# Reshaping a minibinder's interface with an AsnC-type protein

The target was an HTH AsnC-type domain-containing protein, and the sequence used may represent only one domain of it. Its binding site combined a helix, neighboring strands and adjoining loops.

Target sequence: MPNKDLAARVGVAPSTALERVRRLREAGVLQGFHAEVAPSAVGIGLQAMVAVRLARHSRPQVEAIHAHLLSLPEVLCLYHVAGADDFLVHVGVRDSNHLRDFAMSALTSREEVAHIQTHLIFAFSRNPELPVYAQAGED

Starting design, a helical minibinder of 69 residues: MKTARELLKEAKELRAELYGKFTEAQKRRFKNLYDLAEWFYNNGMMSEEQARSDALILMAQMEEAAARN

Here is the predicted structure of the unmutated complex.
């Protein structure tokens, strides 16, 4: 989303908003802008969270499947997690056939994937604001 | 306590019972959710606990949809 669209949203002159946004991006505080799009408007009829366990955990294998998963258009979000599973993969698909085909072709067909467990998503809500916690001071 | 297979059977029967009260979008959604829960459960890709939960949630959503329409 261009900086001029941000200025329109907040009701300030574009040059003032551009200067503020530039400073935050230079500091690494703002990392991007994204619209929130209703999933149904782009043909996403079903969502699932797929927990993936790998057979092997070498760094090259983990990096390779991480890159593979992010290359897939069905993958909306990817979490590398601790515990029994290695990744939580948030997927959006058209319908049940699409999800089954995705699970087979992208996940279970791969030897490095030992197991998957699928959680159907009945509803999704996101908190748009990040919490701000106090930074630990240096002594 | 009912098994996931028993609850999935009940969900299938409820979907058939309420079918005429659903919108076309709801017919597609509830069919898709049922088919997925059954398929992933039958293939060992959904645990007993998760399949039981999904079947119960699906039935509640179908009853809510039918009551609102």
């Amino acid at each position: 989303m261009p900086n001029k669209d941000l200025a329109a949203r907040v009701g300030v002159a574009p040059s003032t908003a551009l200067e503020r946004v530039r400073r935050l991006r230079e500091a690494g505080v703002l990392q991007g802008f994204h619209a929130e799009v209703a999933p149904s408007a782009v043909g996403i009829g079903l969502q699932a969270m797929v927990a993936v366990r790998l057979a092997r955990h070498s760094r090259p294998q983990v990096e390779a499947i991480h890159a593979h998963l992010l290359s897939l258009p069905e993958v909306l979000c990817l979490y590398h997690v601790a515990g029994a599973d290695d990744f939580l993969v948030h997927v959006g698909v058209r319908d049940s056939n699409h999800l089954r085909d995705f699970a087979m072709s992208a996940l279970t067909s791969r030897e490095e994937v030992a197991h998957i467990q699928t959680h159907l998503i009945f509803a999704f809500s996101r908190n748009p604001e990040l919490p701000v916690y106090a930074q630990a001071g240096e002594d | 306590m009912k098994t996931a297979r028993e609850l999935l059977k009940e969900a299938k029967e409820l979907r058939a019972e309420l079918y005429g009260k659903f919108t076309e979008a709801q017919k597609r959604r509830f069919k898709n959710l049922y088919d997925l829960a059954e398929w992933f459960y039958n293939n060992g890709m959904m645990s007993e606990e998760q399949a039981r939960s999904d079947a119960l949630i699906l039935m509640a959503q179908m009853e809510e949809a039918a009551a609102r329409n």

The binder's second helix lay against the target helix bearing Ser96, Leu99 and Ala103. The binder's following loop and third helix ran along the target strand from Ile116 to Leu120 and reached Phe122 just beyond it. All structures and outcomes came from computation and interface scoring, with nothing measured in the laboratory. Each step was compared with the parent sequence, meaning the best design up to that point.

## The strand and the hydrophobic patch beside it

The first step put isoleucine in place of Gln50, in the binder's third helix, and predicted affinity was higher. Glutamine had touched target His119 and formed a hydrogen bond with it. Isoleucine gave up that bond but rested against both Gln117 and His119, suggesting that covering more of the strand compensated for the lost polar contact. The mutation was kept.

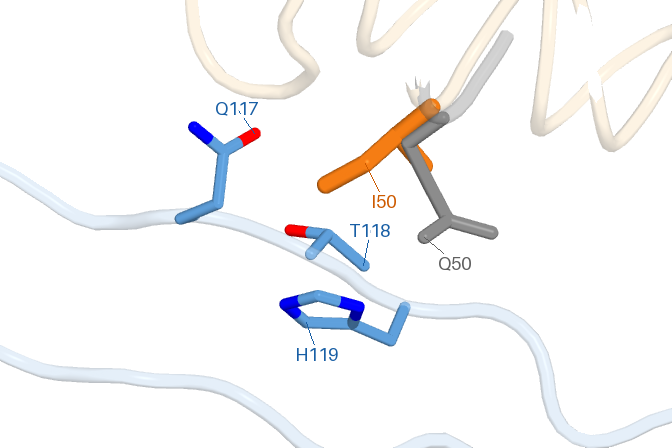
Isoleucine in place of Gln50, with the old side chain gray, the new one orange, and target Gln117, Thr118 and His119 blue. Dashes in these pictures mark polar contacts in a single prediction; a bond that most other predictions lack is treated as absent in the text.

Phenylalanine in place of Asn32, in the second helix, ranked lower. Asparagine had contacted target Leu46 and Ser96, hydrogen-bonding to the serine. The variant could not be placed reliably on the target. A bulky ring unable to make that bond may have suited this partly polar spot poorly, and the parent sequence was retained.

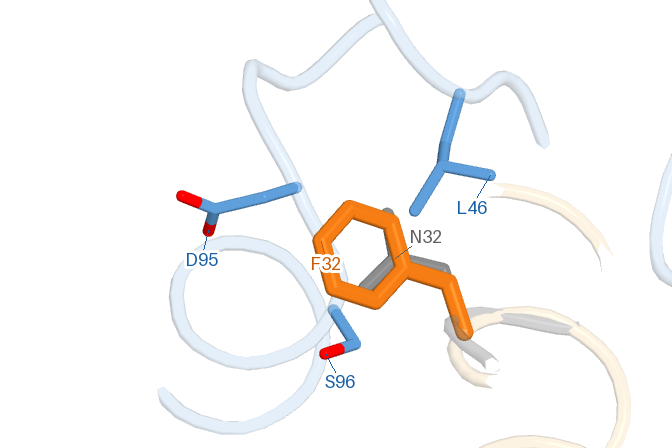
Phenylalanine in place of Asn32, near target Leu46, Asp95 and Ser96.

Methionine in place of Ser47 and glutamate in place of Asp54, introduced together, were computed to be highly unfavorable. In the parent sequence, loop residue Ser47 had made a backbone hydrogen bond with target Gln117, while Asp54 in the third helix lay against target Phe122. Both replacements were longer, but without a dependable model of the complex, neither could be singled out as the cause. Both were discarded.

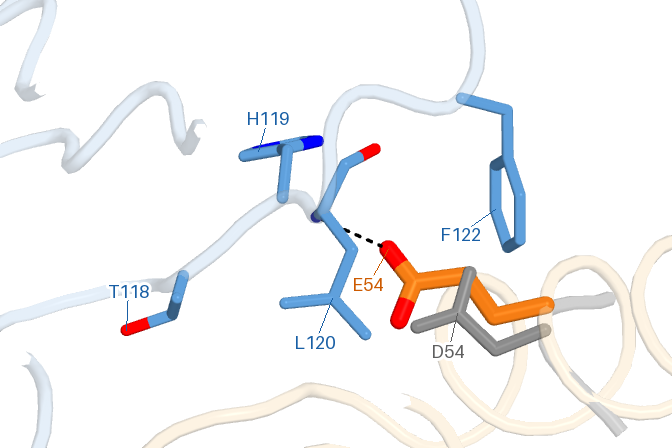
Glutamate in place of Asp54, near target Thr118, His119, Leu120 and Phe122.

The next step combined tyrosine in place of Leu33 with tyrosine in place of Met62, and the modelled interaction got stronger. From the second helix, Leu33 had touched target Leu46 and Phe122. Tyr33 kept those contacts, reached Leu120 and Ile121, and hydrogen-bonded to the Ile121 backbone. Tyrosine can do this because its ring covers nonpolar surface while its hydroxyl pairs with a polar group.

Binder Leu58 also came into contact with target Phe122, whereas position 62, in the third helix, made no lasting contact before or after. The contacts pointed toward position 33, but this step could not divide the credit. Both tyrosines were carried forward.

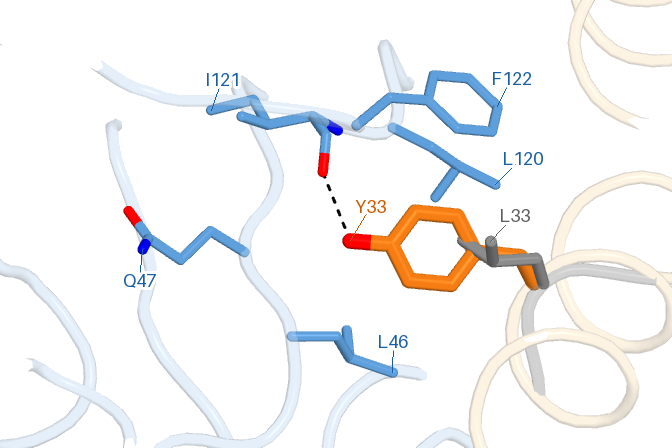
Tyrosine in place of Leu33, among target Leu46, Gln47, Leu120, Ile121 and Phe122.

## The binder loop along the target strand

Isoleucine in place of Met46, paired with methionine in place of Ile50, was far inferior by the score. Met46 in the binder's loop had rested on target Leu120, and Ile50 on Gln117 and His119. No trustworthy arrangement emerged for the variant, which was dropped. Because the swap preserved the overall composition, side-chain shape at one or both positions probably mattered beyond simple hydrophobicity.

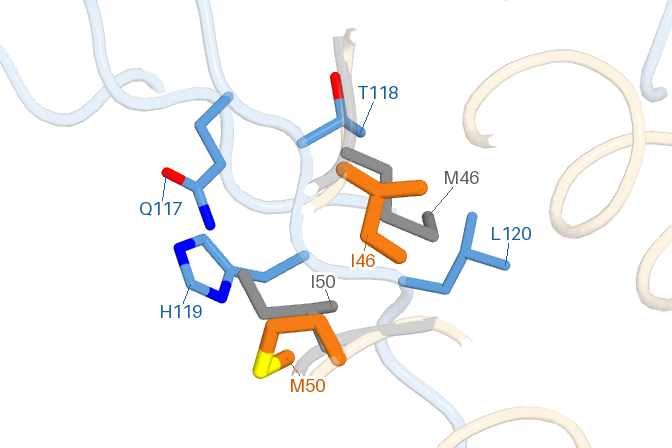
Isoleucine in place of Met46 and methionine in place of Ile50, beside target Gln117, Thr118, His119 and Leu120.

With arginine in place of Met45, predicted affinity was much lower. This loop methionine had nestled against target Thr108 and Ile116 while its backbone hydrogen-bonded to that of Thr118. The variant's binding geometry was uncertain. A charged group may have been poorly tolerated beside Ile116, perhaps disturbing the backbone pairing as well, and methionine stayed.

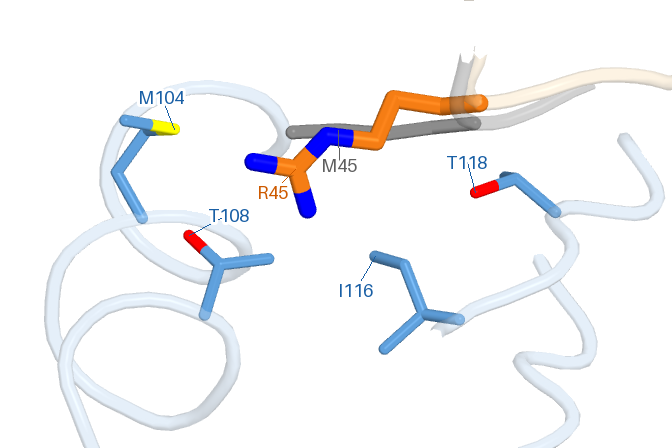
Arginine in place of Met45, overlaid on the earlier design's pose near target Met104, Thr108, Ile116 and Thr118.

## Where helix met helix

Valine in place of Phe40, in the binder's second helix, ranked far lower. The phenyl ring had bridged Leu99 and Ala103 on the target helix and Thr118 on the strand. The variant had no well-defined position on the target and was rejected. Valine is shorter and branches at its beta carbon, next to the backbone, so it probably could not span the same space.

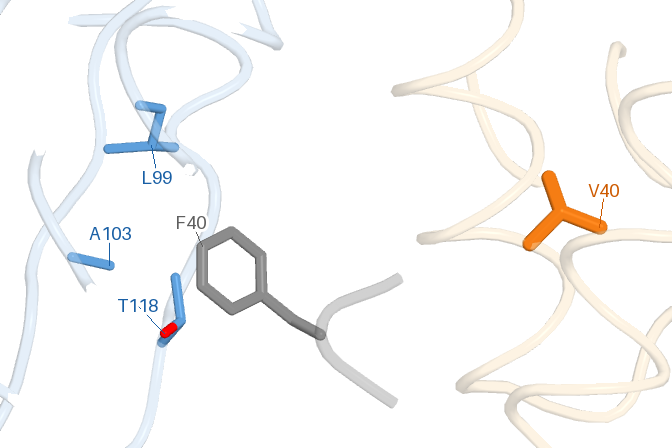
Valine in place of Phe40, overlaid on the earlier design's pose near target Leu99, Ala103 and Thr118.

Threonine in place of Phe40 also made the modelled interaction much weaker, again leaving the complex unresolved. Threonine resembles valine in shape but carries a hydroxyl, which apparently offered no remedy for losing the ring, even near target Thr118. Phenylalanine remained.

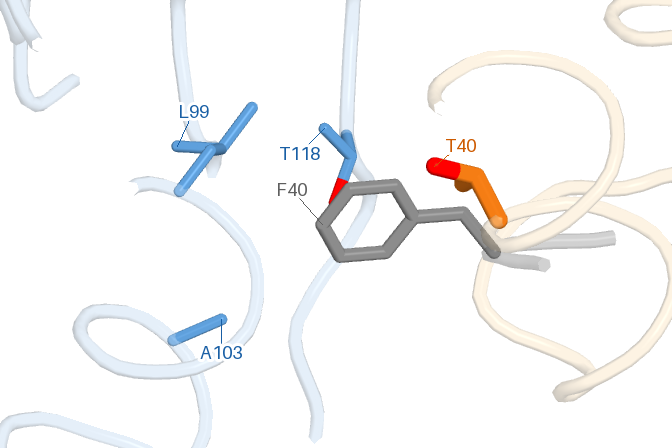
Threonine in place of Phe40, overlaid on the earlier design's pose near target Leu99, Ala103 and Thr118.

Alanine in place of Leu36, one helical turn away, was far superior by the score. Leucine had touched target Leu46, Ser96, Leu99 and Leu120, of which alanine kept only Ser96 and Leu120. Its neighbors adjusted: binder Phe40 reached target Arg100, and Tyr33 gained a hydrogen bond to the backbone of target Gln47. Binder Asn32 now touched target Asp95, losing its contact with Leu46 and its hydrogen bond to Ser96.

One reading is that leucine had crowded the center of the interface, and that small, helix-favoring alanine let the surrounding residues settle into a better fit. A side chain with many contacts can still be too large. This variant became the parent sequence.

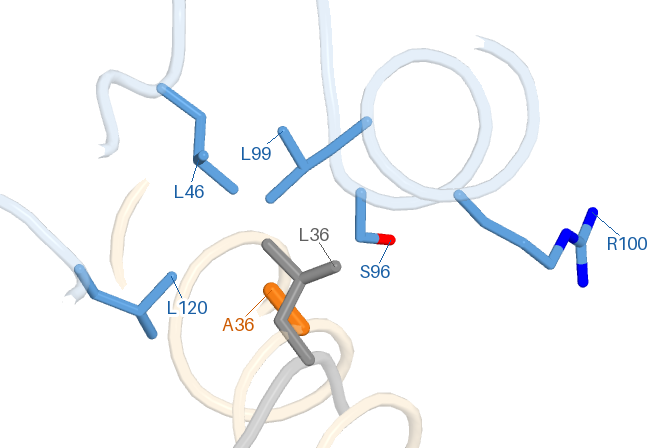
Alanine in place of Leu36, facing target Leu46, Ser96, Leu99, Arg100 and Leu120.

## The binder's first helix and its adjoining loop

Glutamate in place of Tyr19 left predicted affinity about the same. Neither residue made steady contact with the target from this position in the first helix, which probably explains why exchanging a ring for a charge mattered so little. The mutation was not adopted.

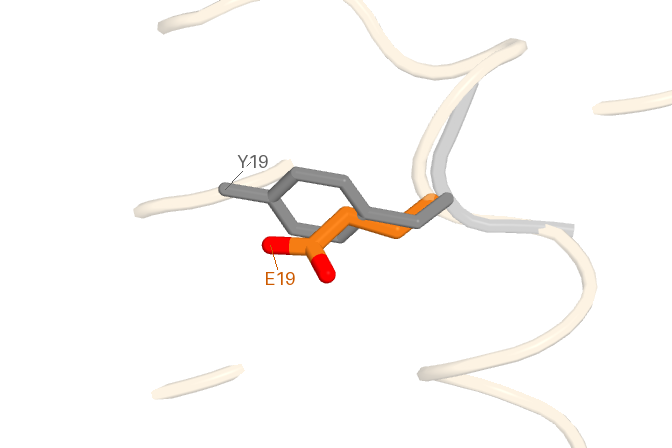
Glutamate in place of Tyr19, with no target residue close enough to be drawn.

Serine in place of Thr23 ranked about level with the parent sequence. The mutation removed only a methyl group from a loop residue that did not engage the target in either form, and it was set aside.

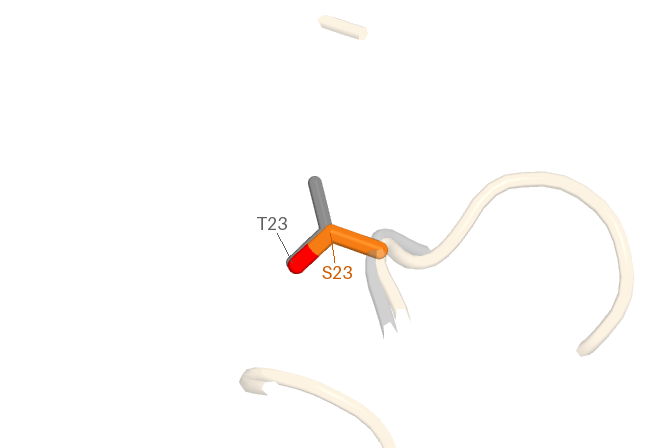
Serine in place of Thr23, with no target residue near enough to appear.

## The contact face of the second helix

Serine in place of Phe40 was computed to be unfavorable and was not kept. The ring had contacted target Leu99, Arg100, Ala103 and Thr118, but serine only grazed Thr118, and binder Met46 lost its own contact with that threonine. The small polar side chain presumably left the surface between helix and strand uncovered.

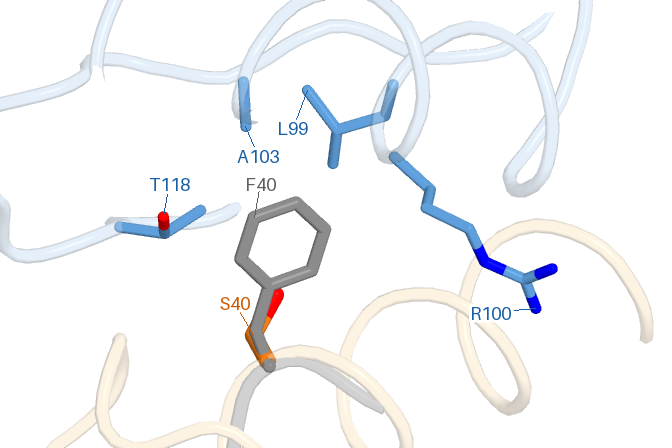
Serine in place of Phe40, near target Leu99, Arg100, Ala103 and Thr118.

Leucine in place of Tyr33, a return to the original residue, was roughly equivalent by the score. Leucine touched target Leu46, Leu120 and Phe122 but lacked tyrosine's contact with Ile121 and its hydrogen bonds to the Gln47 and Ile121 backbones. With Ala36 and Tyr62 present, nonpolar packing therefore seemed sufficient, a caution against crediting the earlier paired gain to the Tyr33 hydroxyl. The parent sequence kept tyrosine.

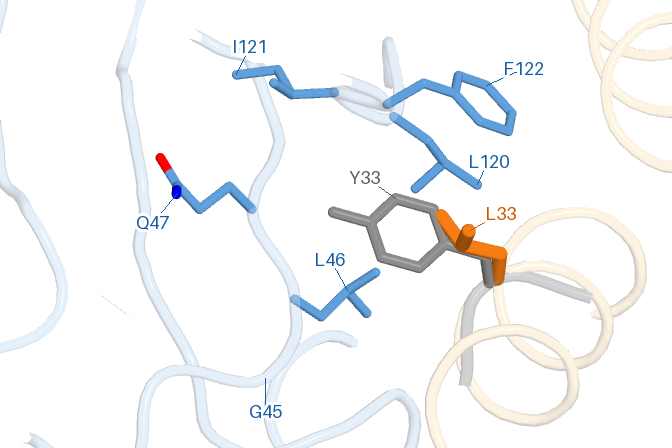
Leucine in place of Tyr33, among target Leu46, Gln47, Leu120, Ile121 and Phe122.

Isoleucine in place of Phe40 gave much lower predicted affinity. No reliable complex showed what became of the contacts with target Leu99, Arg100, Ala103 and Thr118, and the variant was discarded. Hydrophobicity alone did not appear to replace the ring. Isoleucine, valine and threonine all caused large losses, whereas the smaller serine caused a more moderate one. Their shared beta branching, which helices accommodate poorly, may have added a penalty, although valine and threonine were tested in an earlier parent sequence.

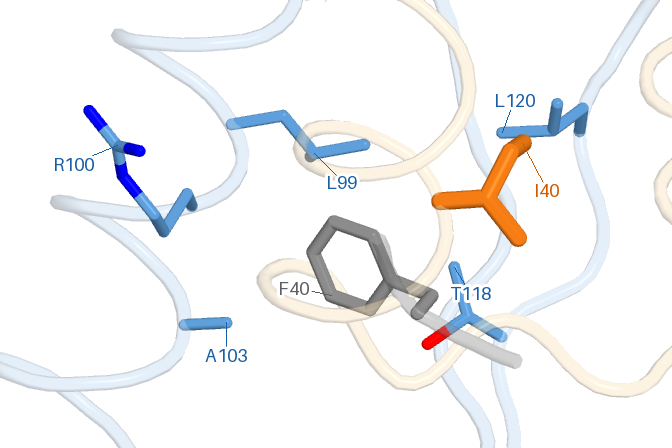
Isoleucine in place of Phe40, overlaid on the earlier design's pose near target Leu99, Arg100, Ala103, Thr118 and Leu120.

## The third helix against the strand

With tyrosine in place of Asp54, the modelled interaction got much weaker. Aspartate had touched only target Phe122, while tyrosine added His119, Leu120 and a hydrogen bond to the Leu120 backbone. Elsewhere, binder Gln61 gained contact with target Phe122, and Met46 lost contact with target Thr118. These mostly added contacts did not explain so large a loss. Aspartate was retained.

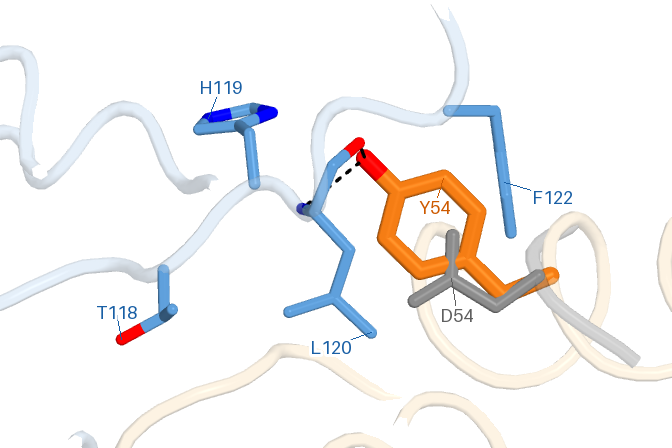
Tyrosine in place of Asp54, beside target Thr118, His119, Leu120 and Phe122.

Phenylalanine in place of Asp54 ranked lower and was also rejected. The ring lay against target Leu120 and Phe122, and binder Asn32 gained a hydrogen bond to the target's Ser96 backbone. However, binder Tyr33 lost its bond to the target's Gln47 backbone and its packing against Leu120 and Ile121. Both rings at position 54 thus gained local contacts while another residue lost some, suggesting that bulk here disturbed the wider fit. Removing the negative charge may also have contributed.

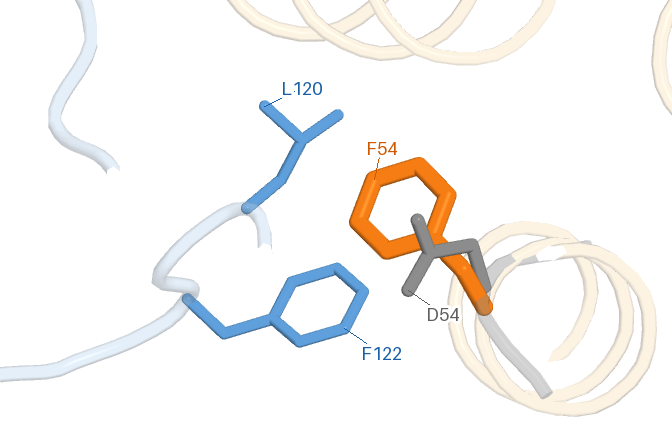
Phenylalanine in place of Asp54, beside target Leu120 and Phe122.

Asparagine in place of Ile50 was computed to be about neutral. A hydrogen bond to target His119 replaced isoleucine's packing against Gln117 and His119, and binder Asp54 gained contact with target Leu120. In this background, a compact polar residue apparently served as well as a compact nonpolar one, so the earlier gain over glutamine need not have reflected hydrophobicity alone. Isoleucine stayed.

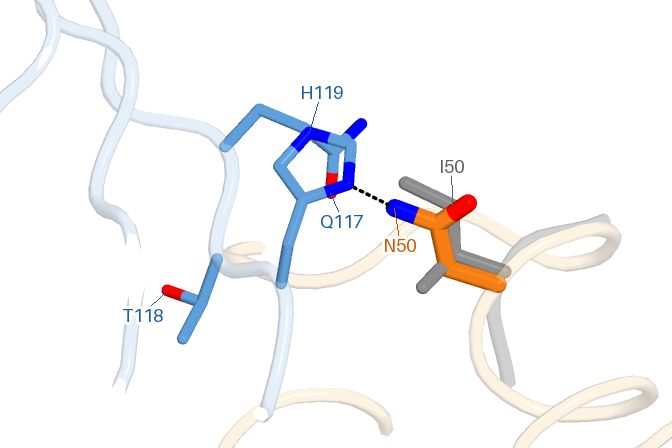
Asparagine in place of Ile50, beside target Gln117, Thr118 and His119.

## The interface as a whole

The best design overall carried tyrosine in place of Leu33, alanine in place of Leu36, isoleucine in place of Gln50 and tyrosine in place of Met62. It ranked far higher than the starting design, and its interface was predicted with confidence.

Final sequence: MKTARELLKEAKELRAELYGKFTEAQKRRFKNYYDAAEWFYNNGMMSEEIARSDALILMAQYEEAAARN

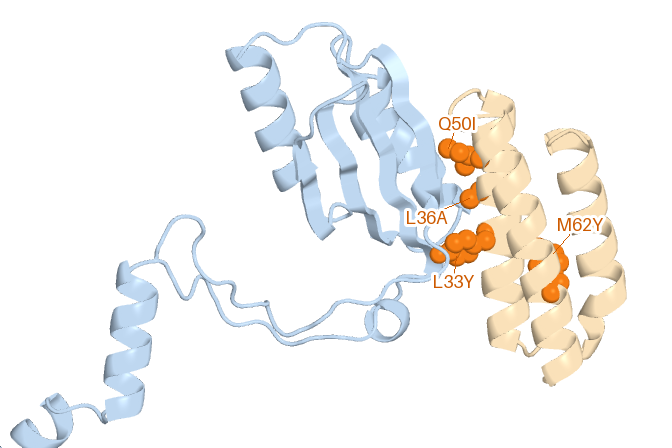
The whole final complex, with the target pale blue, the binder pale orange and the side chains that differ from the start as orange spheres.

The predictions favored a second helix with a small residue flanked by larger hydrophobic ones. That meant alanine at binder position 36, phenylalanine at 40 to bridge the target's helix and strand, and tyrosine or leucine at 33 against target Leu46, Leu120 and Phe122. In the binder's loop, they favored keeping Met45, with its backbone paired to target Thr118, along with Met46 and Ser47, although the latter two were changed only in paired mutations. In the third helix, they favored isoleucine or asparagine at 50 beside target His119, and aspartate at 54. Binder Arg29, Trp39, Ile57 and Leu58 also made contacts but were never varied, and the contribution of Tyr62 was never isolated.

The predictions disfavored small or beta-branched residues at 40, leucine's bulk at 36, arginine at 45, phenylalanine at 32 and either aromatic residue tried at 54. Overall, they favored side chains that fitted alongside their neighbors over those that simply touched more of the target.